The target is a putative monooxygenase.

Target sequence: MTTQFPRIVHVDDAEPNRRRGGDLRAMLTPTAVGATSGFMGLAIVQPGERIGEHYHPYSEEFVYVVCGDLEVDLDGVPHALGPDQGLMIPVDMRHRFRNVGRTEARMVFHLGPLAPRPDLGHVDTEETPRALPPEHAEVTS

Starting minibinder sequence: MSPRVRRAVRRKLIRILKRLLRRLSPYRPYFADPAAVQRLLESLTDEQLEDALDFLTMVFGVPPTIWDEVAEAARRAA

Folding the sequences together gives this model.
């Protein structure tokens, strides 16, 4: 039920999603906190891992790197992205995040406005086998 | 994945998404025309259907155990 006071969410309260690569935790969502304009969370990416290439047909994506050394591929062109750097990725622009460092990377992500249909939320563009989550869940390559 | 398993998974994804769109508050207006919803879902690739379900689990509180239904459909068709 909705509260009148804003709810503070710890990253450990969010369910890990590894289907897209890395460990993505949507924390501030319509369901969790009543958000109406977008959602926000933390991506946790281990050395050598990646968040597979995708785009968002409806939402802009804002990111801020807390720690670690990433490269972001924007329409296939790599750019360094490191601590205290931010980036806005426009609607329909393909992107991939790769941890090119030797330590865990942590990146805040925010998408807005909210997609009005789930098919407009996220579109993977890397061909990967889709693992079924129950026993052998796999992230996209 | 064999073509038989792929078809079973696709049918299951469409059934799941139809059920969820009827129940989820931001999406209930779309269900006012069930034939239009069916046509929309049938226009999507297998990958788009999976991405749509993942989006609902991540953003709209659908439990990730919904994937157990997909896994069961794959197992029954194997």
């Amino acid at each position: 039920m909705t509260t009148q006071f804003p709810r503070i969410v710890h990253v450990d309260d969010a369910e890990p999603n590894r289907r897209r690569g890395g460990d993505l935790r949507a924390m501030l969502t319509p369901t969790a906190v009543g958000a109406t304009s977008g959602f926000m969370g933390l991506a946790i990416v281990q050395p050598g891992e990646r968040i597979g290439e995708h785009y968002h047909p409806y939402s802009e994506e804002f990111v801020y790197v807390v720690c670690g050394d990433l490269e972001v591929d924007l329409d296939g062109v790599p750019h360094a992205l490191g601590p205290d750097q931010g980036l806005m990725i426009p609607v329909d622009m393909r992107h991939r995040f790769r941890n090119v460092g030797r330590t865990e990377a942590r990146m805040v992500f925010h998408l807005g406005p909210l997609a009005p249909r789930p098919d407009l939320g996220h579109v993977d563009t890397e061909e990967t086998p889709r693992a079924l989550p129950p026993e052998h869940a796999e992230v996209t390559s | 994945m064999s073509p038989r398993v792929r078809r079973a998974v696709r049918r299951k994804l469409i059934r799941i998404l139809k059920r969820l769109l009827r129940r989820l508050s931001p999406y209930r207006p779309y269900f006012a025309d069930p034939a239009a919803v069916q046509r929309l879902l049938e226009s999507l690739t297998d990958e788009q259907l999976e991405d749509a379900l993942d989006f609902l689990t991540m953003v709209f509180g659908v439990p990730p155990t919904i994937w157990d239904e997909v896994a069961e459909a794959a197992r029954r068709a194997a």

All structures and changes in binding described here are computational predictions, not laboratory measurements.

## Tyr27His

The binder substitution Tyr27His is predicted to be tolerated but brings no gain, so the starting design remains the baseline. In helix 1, tyrosine rests against target Pro116 and Arg117, whereas histidine finds no lasting partner. That packing appears dispensable here.

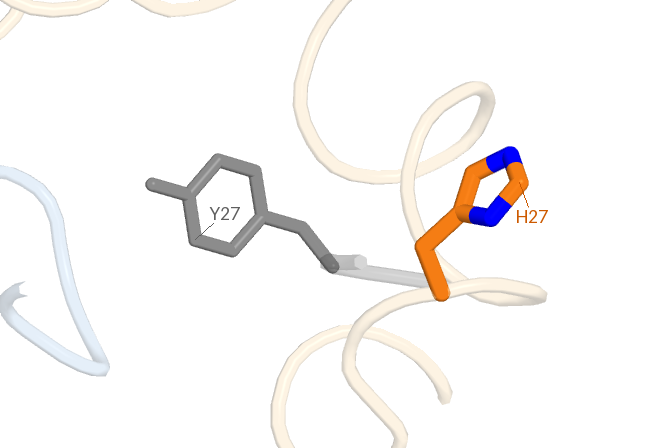
Tyr27His, with the old binder overlaid on the new pose, the old side chain gray and the new orange; target residues, blue in other close-ups, are too distant to appear. Dashes in these pictures mark polar contacts in a single prediction; some don't hold up in repeat predictions, and the text doesn't count them.

## Leu21Val, Phe55Leu and Ala74Glu

Combining Leu21Val, Phe55Leu and Ala74Glu sharply decreases predicted affinity, and the mutant cannot be placed reliably on the target. In the baseline, binder Leu21 touches target Pro118, while Phe55 in helix 3 meets target Phe39, Pro118 and Gly121. Binder Ala74 has no stable contact. Shrinking both hydrophobic side chains may loosen the fit around Pro118, although the three effects cannot be separated.

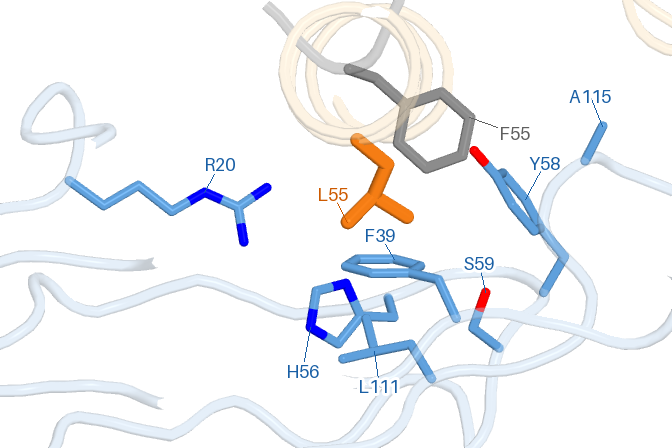
Phe55Leu, with target residues including Arg20, Phe39 and Ala115.

## Phe55Tyr

The Phe55Tyr mutant far outperforms the baseline in silico and replaces it. The ring still lies against target Pro118 and Gly121 but leaves Phe39, and binder Tyr27 now reaches target Pro30 and Thr31. Tyrosine keeps the aromatic face and adds a hydroxyl, which may suit the polar backbone of the target loop. No new hydrogen bond appears, however, and the contacts do not explain so large a gain.

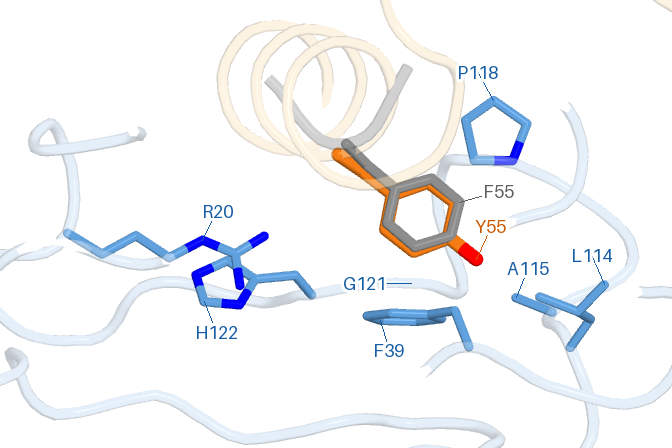
Phe55Tyr among target residues including Phe39, Pro118, Gly121 and His122.

## Ala52Asn, Met58Trp and Phe60Gln

Together, Ala52Asn, Met58Trp and Phe60Gln are predicted to be severely damaging, leaving no dependable binding mode. All lie in helix 3, where Ala52 meets target Pro118, Met58 lies across target Asn17, Arg20, Leu24 and Ala26, and Phe60 covers target Pro30 and Thr31. Polar amides beside the prolines or crowding by tryptophan could each be responsible.

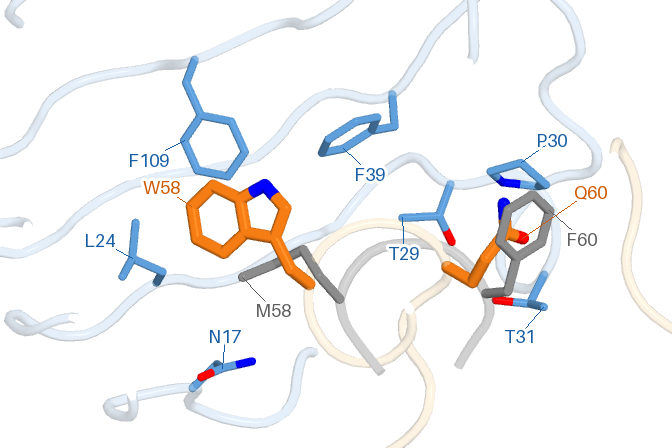
Met58Trp and Phe60Gln, with target residues including Leu24, Pro30 and Thr31.

## Trp67Arg

With Trp67Arg in helix 4, predicted affinity decreases steeply. Tryptophan offers target Arg19 an electron-rich ring, a good partner for a cation. Arginine stays in contact but sets one positive charge beside another, so repulsion is a likely cause. Binder Asp51 also loses its hydrogen bond to the backbone of target Asp124.

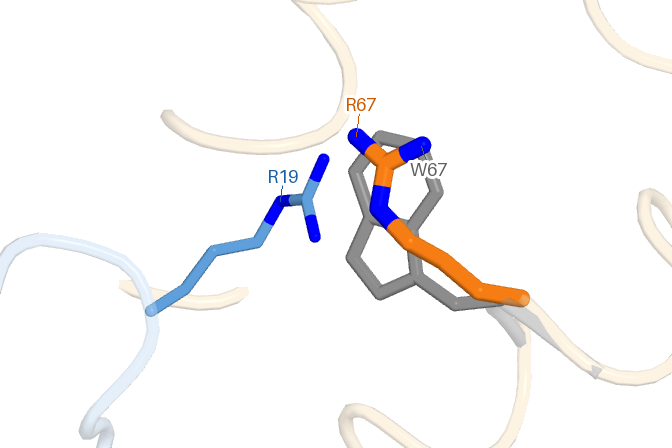
Trp67Arg beside target Arg19.

## Leu44Arg

Leu44Arg underperforms the baseline in silico. This binder loop residue keeps its packing against target Asp119 and adds a salt bridge to it, but also approaches the positive charge of target Arg117. Binder Phe31 loses target Pro118, and binder Tyr27 trades target Pro30 and Thr31 for Pro116 through Pro118. Repulsion and rearrangement may outweigh the new ion pair.

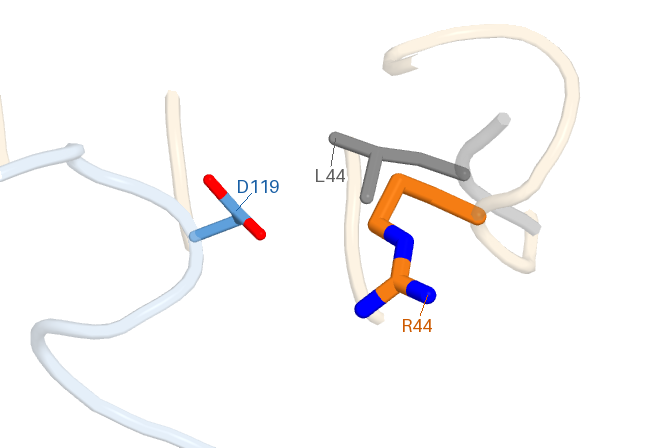
Leu44Arg beside target Asp119.

## Thr57Ser, Met58Phe and Pro64Gly

The mutant carrying Thr57Ser, Met58Phe and Pro64Gly underperforms by a wide margin in silico. Serine gives up a marginal contact with target Asn17. Phenylalanine keeps methionine's partners and adds target Arg25, Phe39 and Phe109. Glycine replaces proline's packing on target Glu15 with a backbone hydrogen bond. Its flexibility might unsettle helix 4, but no substitution is isolated; broader contact at position 58 evidently guarantees no gain.

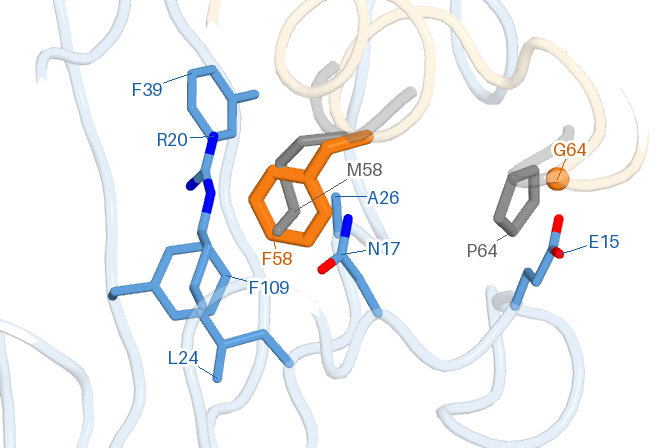
Met58Phe and Pro64Gly, with target residues including Glu15, Leu24, Phe39 and Phe109.

## Glu50Tyr

Glu50Tyr leaves predicted affinity essentially unchanged and is not retained. The helix 3 glutamate only grazes target Arg19, while tyrosine lies against target Leu132 and Pro133. This extra packing near the end of the target chain seems to add little.

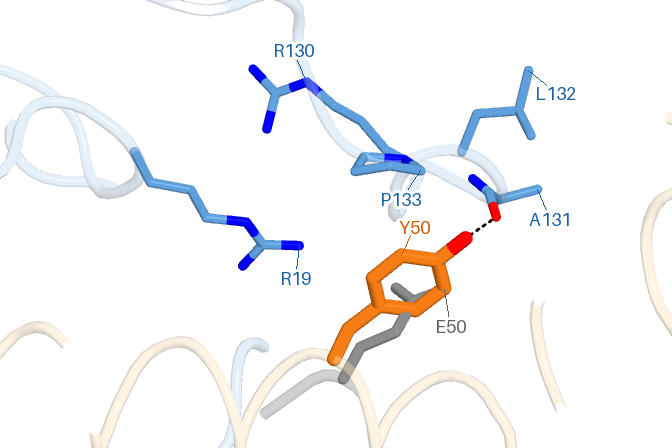
Glu50Tyr, with target residues including Arg19, Leu132 and Pro133.

## Phe31Gln, Glu50Trp and Asp51Thr

Predicted affinity decreases greatly when Phe31Gln, Glu50Trp and Asp51Thr are combined, and the binder shifts position. Glutamine loses the loop phenylalanine's hold on target Arg117 and Pro118, while tryptophan reaches target Leu132. Threonine touches target Asp119 and His122 but lacks aspartate's hydrogen bond to the target Asp124 backbone. Losing either the ring at position 31 or that bond could contribute.

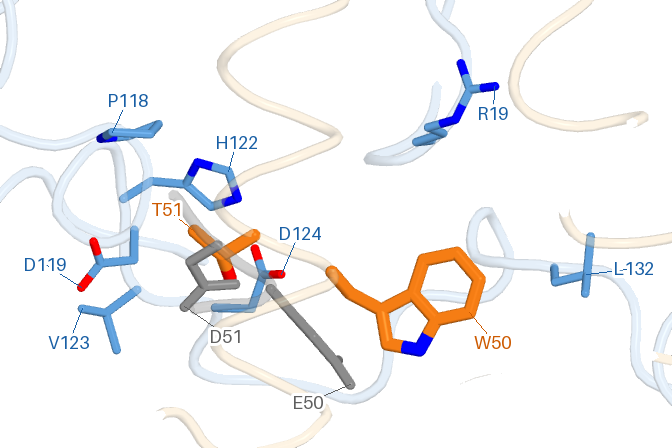
Asp51Thr and Glu50Trp, with target residues including Asp119, His122, Asp124 and Leu132.

## Asp51Lys

Asp51Lys is predicted to be highly damaging, and no convincing complex emerges. The helix 3 aspartate sits against target His122 and Val123 and hydrogen-bonds to the backbone of Asp124, despite that residue's negative charge. Lysine looks complementary, but its long side chain cannot accept a hydrogen bond. Size and local fit may matter more here than opposite charge.

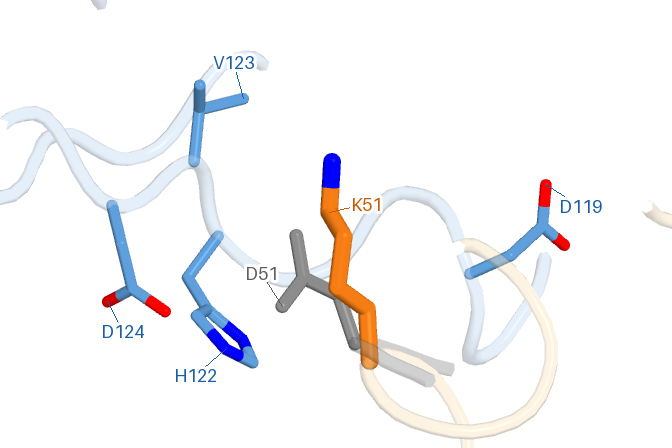
Asp51Lys, with target Asp119, His122, Val123 and Asp124.

## Leu40Tyr, Leu56Pro and Phe60Leu

Leu40Tyr, Leu56Pro and Phe60Leu jointly cause a large decrease in predicted affinity, leaving the binder's placement uncertain. In the baseline, Leu40 in helix 2 contacts target Arg117, binder Leu56 skims target Pro118, and binder Phe60 covers target Pro30 and Thr31. Proline within helix 3 is a plausible culprit because it interrupts helical hydrogen bonding, but it is not tested alone.

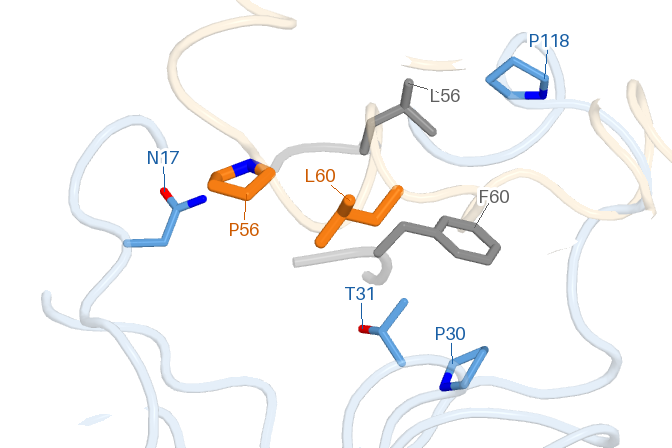
Phe60Leu and Leu56Pro overlaid on the earlier design's pose, with target Asn17, Pro30, Thr31 and Pro118.

## Arg28Gln, Asp51Asn and Phe60Val

The mutant with Arg28Gln, Asp51Asn and Phe60Val outperforms the baseline in silico, and all three are carried forward with Tyr55. Where the loop arginine only brushes the target, glutamine packs against target Leu114 and hydrogen-bonds to the Ala115 backbone. Asparagine removes a negative charge near target Asp124, though it loses the backbone bond and keeps only light contact. Valine gives up the ring's packing on target Pro30 and Thr31 and makes a backbone hydrogen bond to Thr31. Better polar complementarity may explain the gain, but the credit belongs to the set.

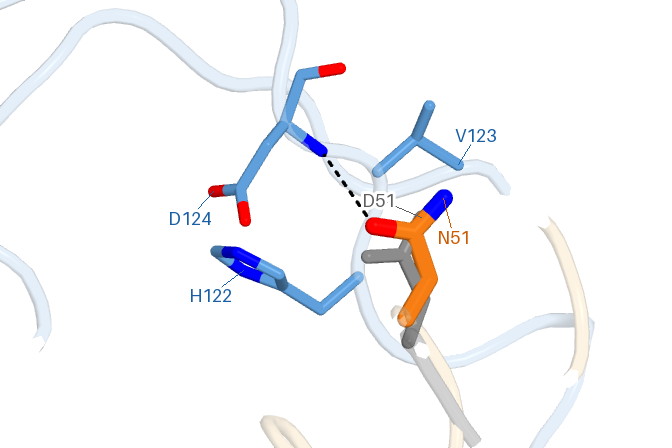
Asp51Asn, with target His122, Val123 and Asp124.

## Phe31Tyr, Thr57Glu and Met58Phe

As a group, Phe31Tyr, Thr57Glu and Met58Phe are predicted to be neutral, and the baseline stands. Tyrosine keeps target Pro118 and exchanges packing on Arg117 for a hydrogen bond to the Pro116 backbone. Glutamate preserves threonine's hydrogen bond to target Asn17 and adds a salt bridge to Arg19. Phenylalanine gains target Arg20 but loses Phe109. The cost of stripping water from polar groups may offset the new bonds. Met58Phe can evidently be accommodated in this setting.

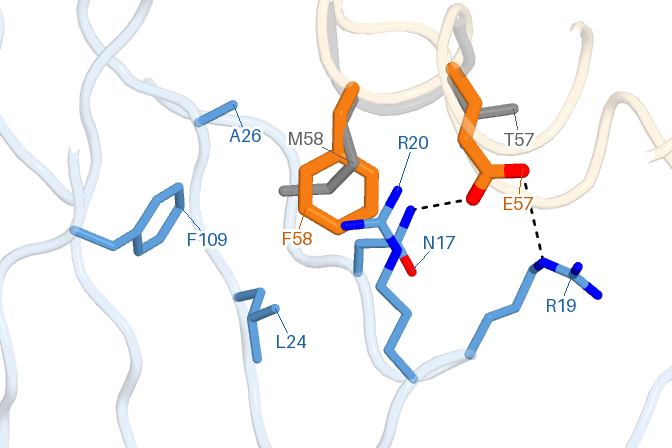
Met58Phe and Thr57Glu, with target residues including Asn17, Arg19, Arg20 and Leu24.

## Pro64Thr

Pro64Thr increases predicted affinity and joins the baseline. At the start of helix 4, proline touches target Asn17, while threonine reaches Arg19 as well. Binder Asp54 switches its salt bridge from target Arg19 to Arg20 and gains a hydrogen bond to target His122. A less constrained, polar residue may help this region settle, although similar Asp54 contacts bring no net gain in the preceding mutant.

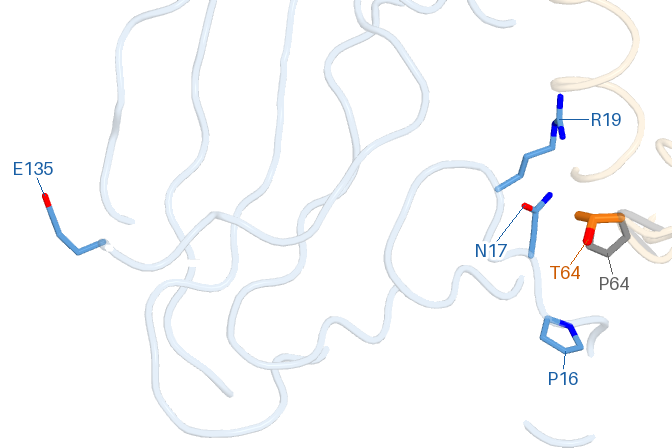
Pro64Thr, with target Pro16, Asn17, Arg19 and Glu135.

## Tyr55Leu

Tyr55Leu underperforms drastically in silico. In this baseline, tyrosine contacts target Phe39, Ala115, Pro118, Gly121 and His122; leucine retains only Phe39 and Gly121. The binder moves, parting its Asp54 from target His122 and its Leu56 from target Pro118. The site appears to need the reach and flat face of an aromatic ring, consistent with the earlier mutant containing Phe55Leu.

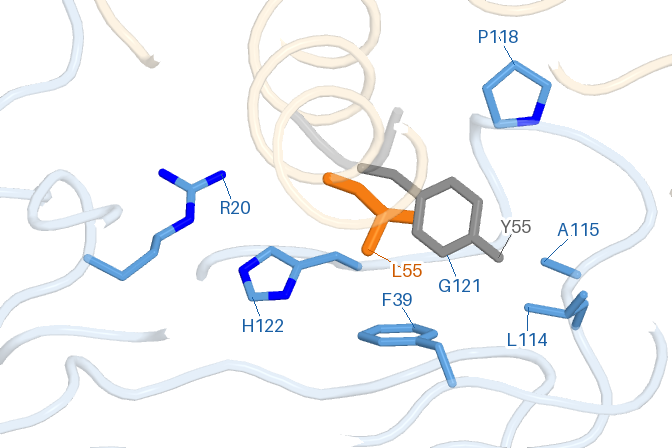
Tyr55Leu among target residues including Phe39, Ala115, Pro118 and His122.

## Arg23Lys

Predicted affinity holds steady with Arg23Lys, which is not kept. Either side chain in helix 1 makes only glancing contact with target Thr31, so an exchange that preserves charge probably disturbs little.

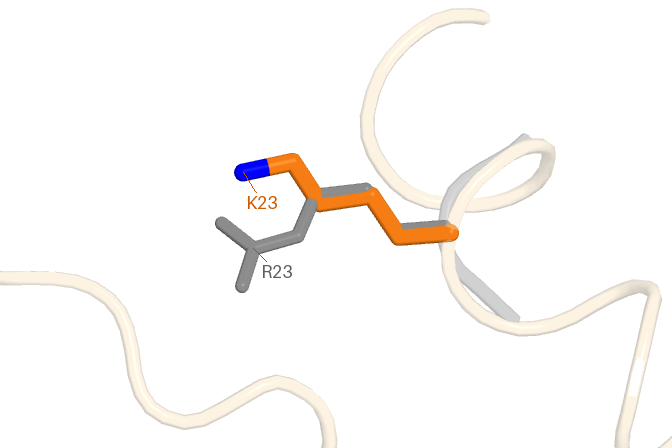
Arg23Lys, with no target residue near enough to be drawn.

## Ala52Phe

Ala52Phe is predicted to be strongly damaging. Both side chains touch target Pro118, but with phenylalanine the binder is displaced. Its Leu21 and Phe31 lose that proline as its Leu40 and Leu44 move onto it, and its Gln28 loses the hydrogen bond to target Ala115. The ring probably acts as a wedge where alanine lets helix 3 sit close.

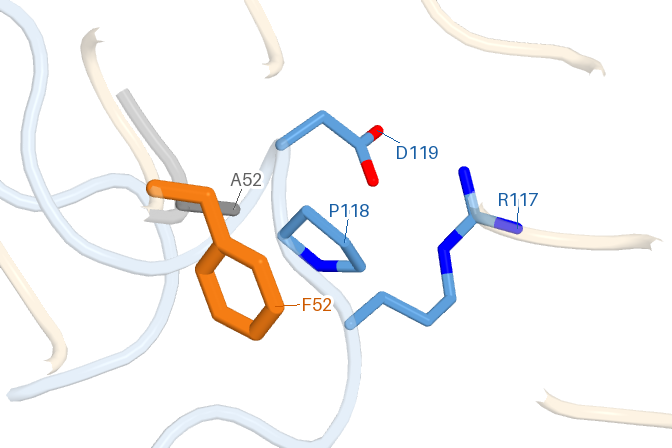
Ala52Phe, with target Arg117, Pro118 and Asp119.

## What the predictions favor

The best design is the Pro64Thr mutant, which also carries Arg28Gln, Asp51Asn, Phe55Tyr and Phe60Val. It far outperforms the starting design in silico, with a confidently modelled interface.

Final sequence: MSPRVRRAVRRKLIRILKRLLRRLSPYQPYFADPAAVQRLLESLTDEQLENALDYLTMVVGVPTTIWDEVAEAARRAA

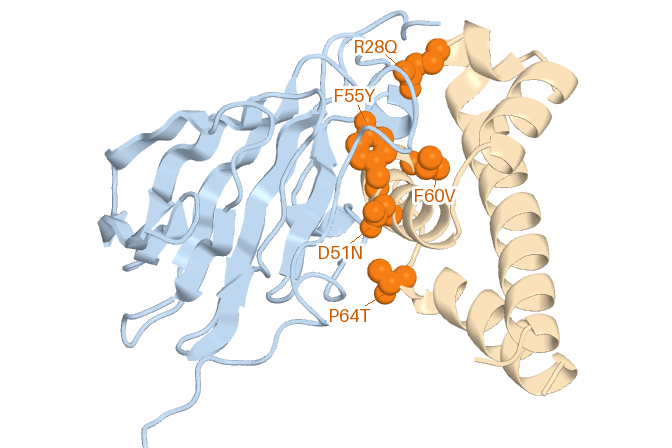
The final complex, with the target pale blue, the binder pale orange and side chains that differ from the start as orange spheres.

The predictions favor a binder that surrounds target Pro118 with closely fitted, largely hydrophobic side chains: Leu21, Phe31, Ala52, Tyr55 and Leu56. The clearest preferences are an aromatic ring at position 55, with tyrosine ahead of phenylalanine, and a small residue at 52. Binder Met58 covers target Leu24, Ala26 and Phe109, while binder Leu24, Tyr27 and Val59 gather around target Pro30.

Along the target's Asn17 to Arg20 loop, the favored binder has tryptophan at 67 and threonine at 64, with its Asp54 and Thr57 supplying polar bonds. Binder Gln28, Asn51 and Val60 are favored as a set, combining hydrogen bonds to target Ala115 and Thr31 with a neutral side chain near target Asp124.

The predictions argue against leucine at 55, bulk at 52, lysine at 51 and arginine at 44 or 67, and less directly against proline within helix 3. Extra contacts or salt bridges are not enough in themselves to increase predicted affinity, particularly when the fit around target Pro118 is disturbed.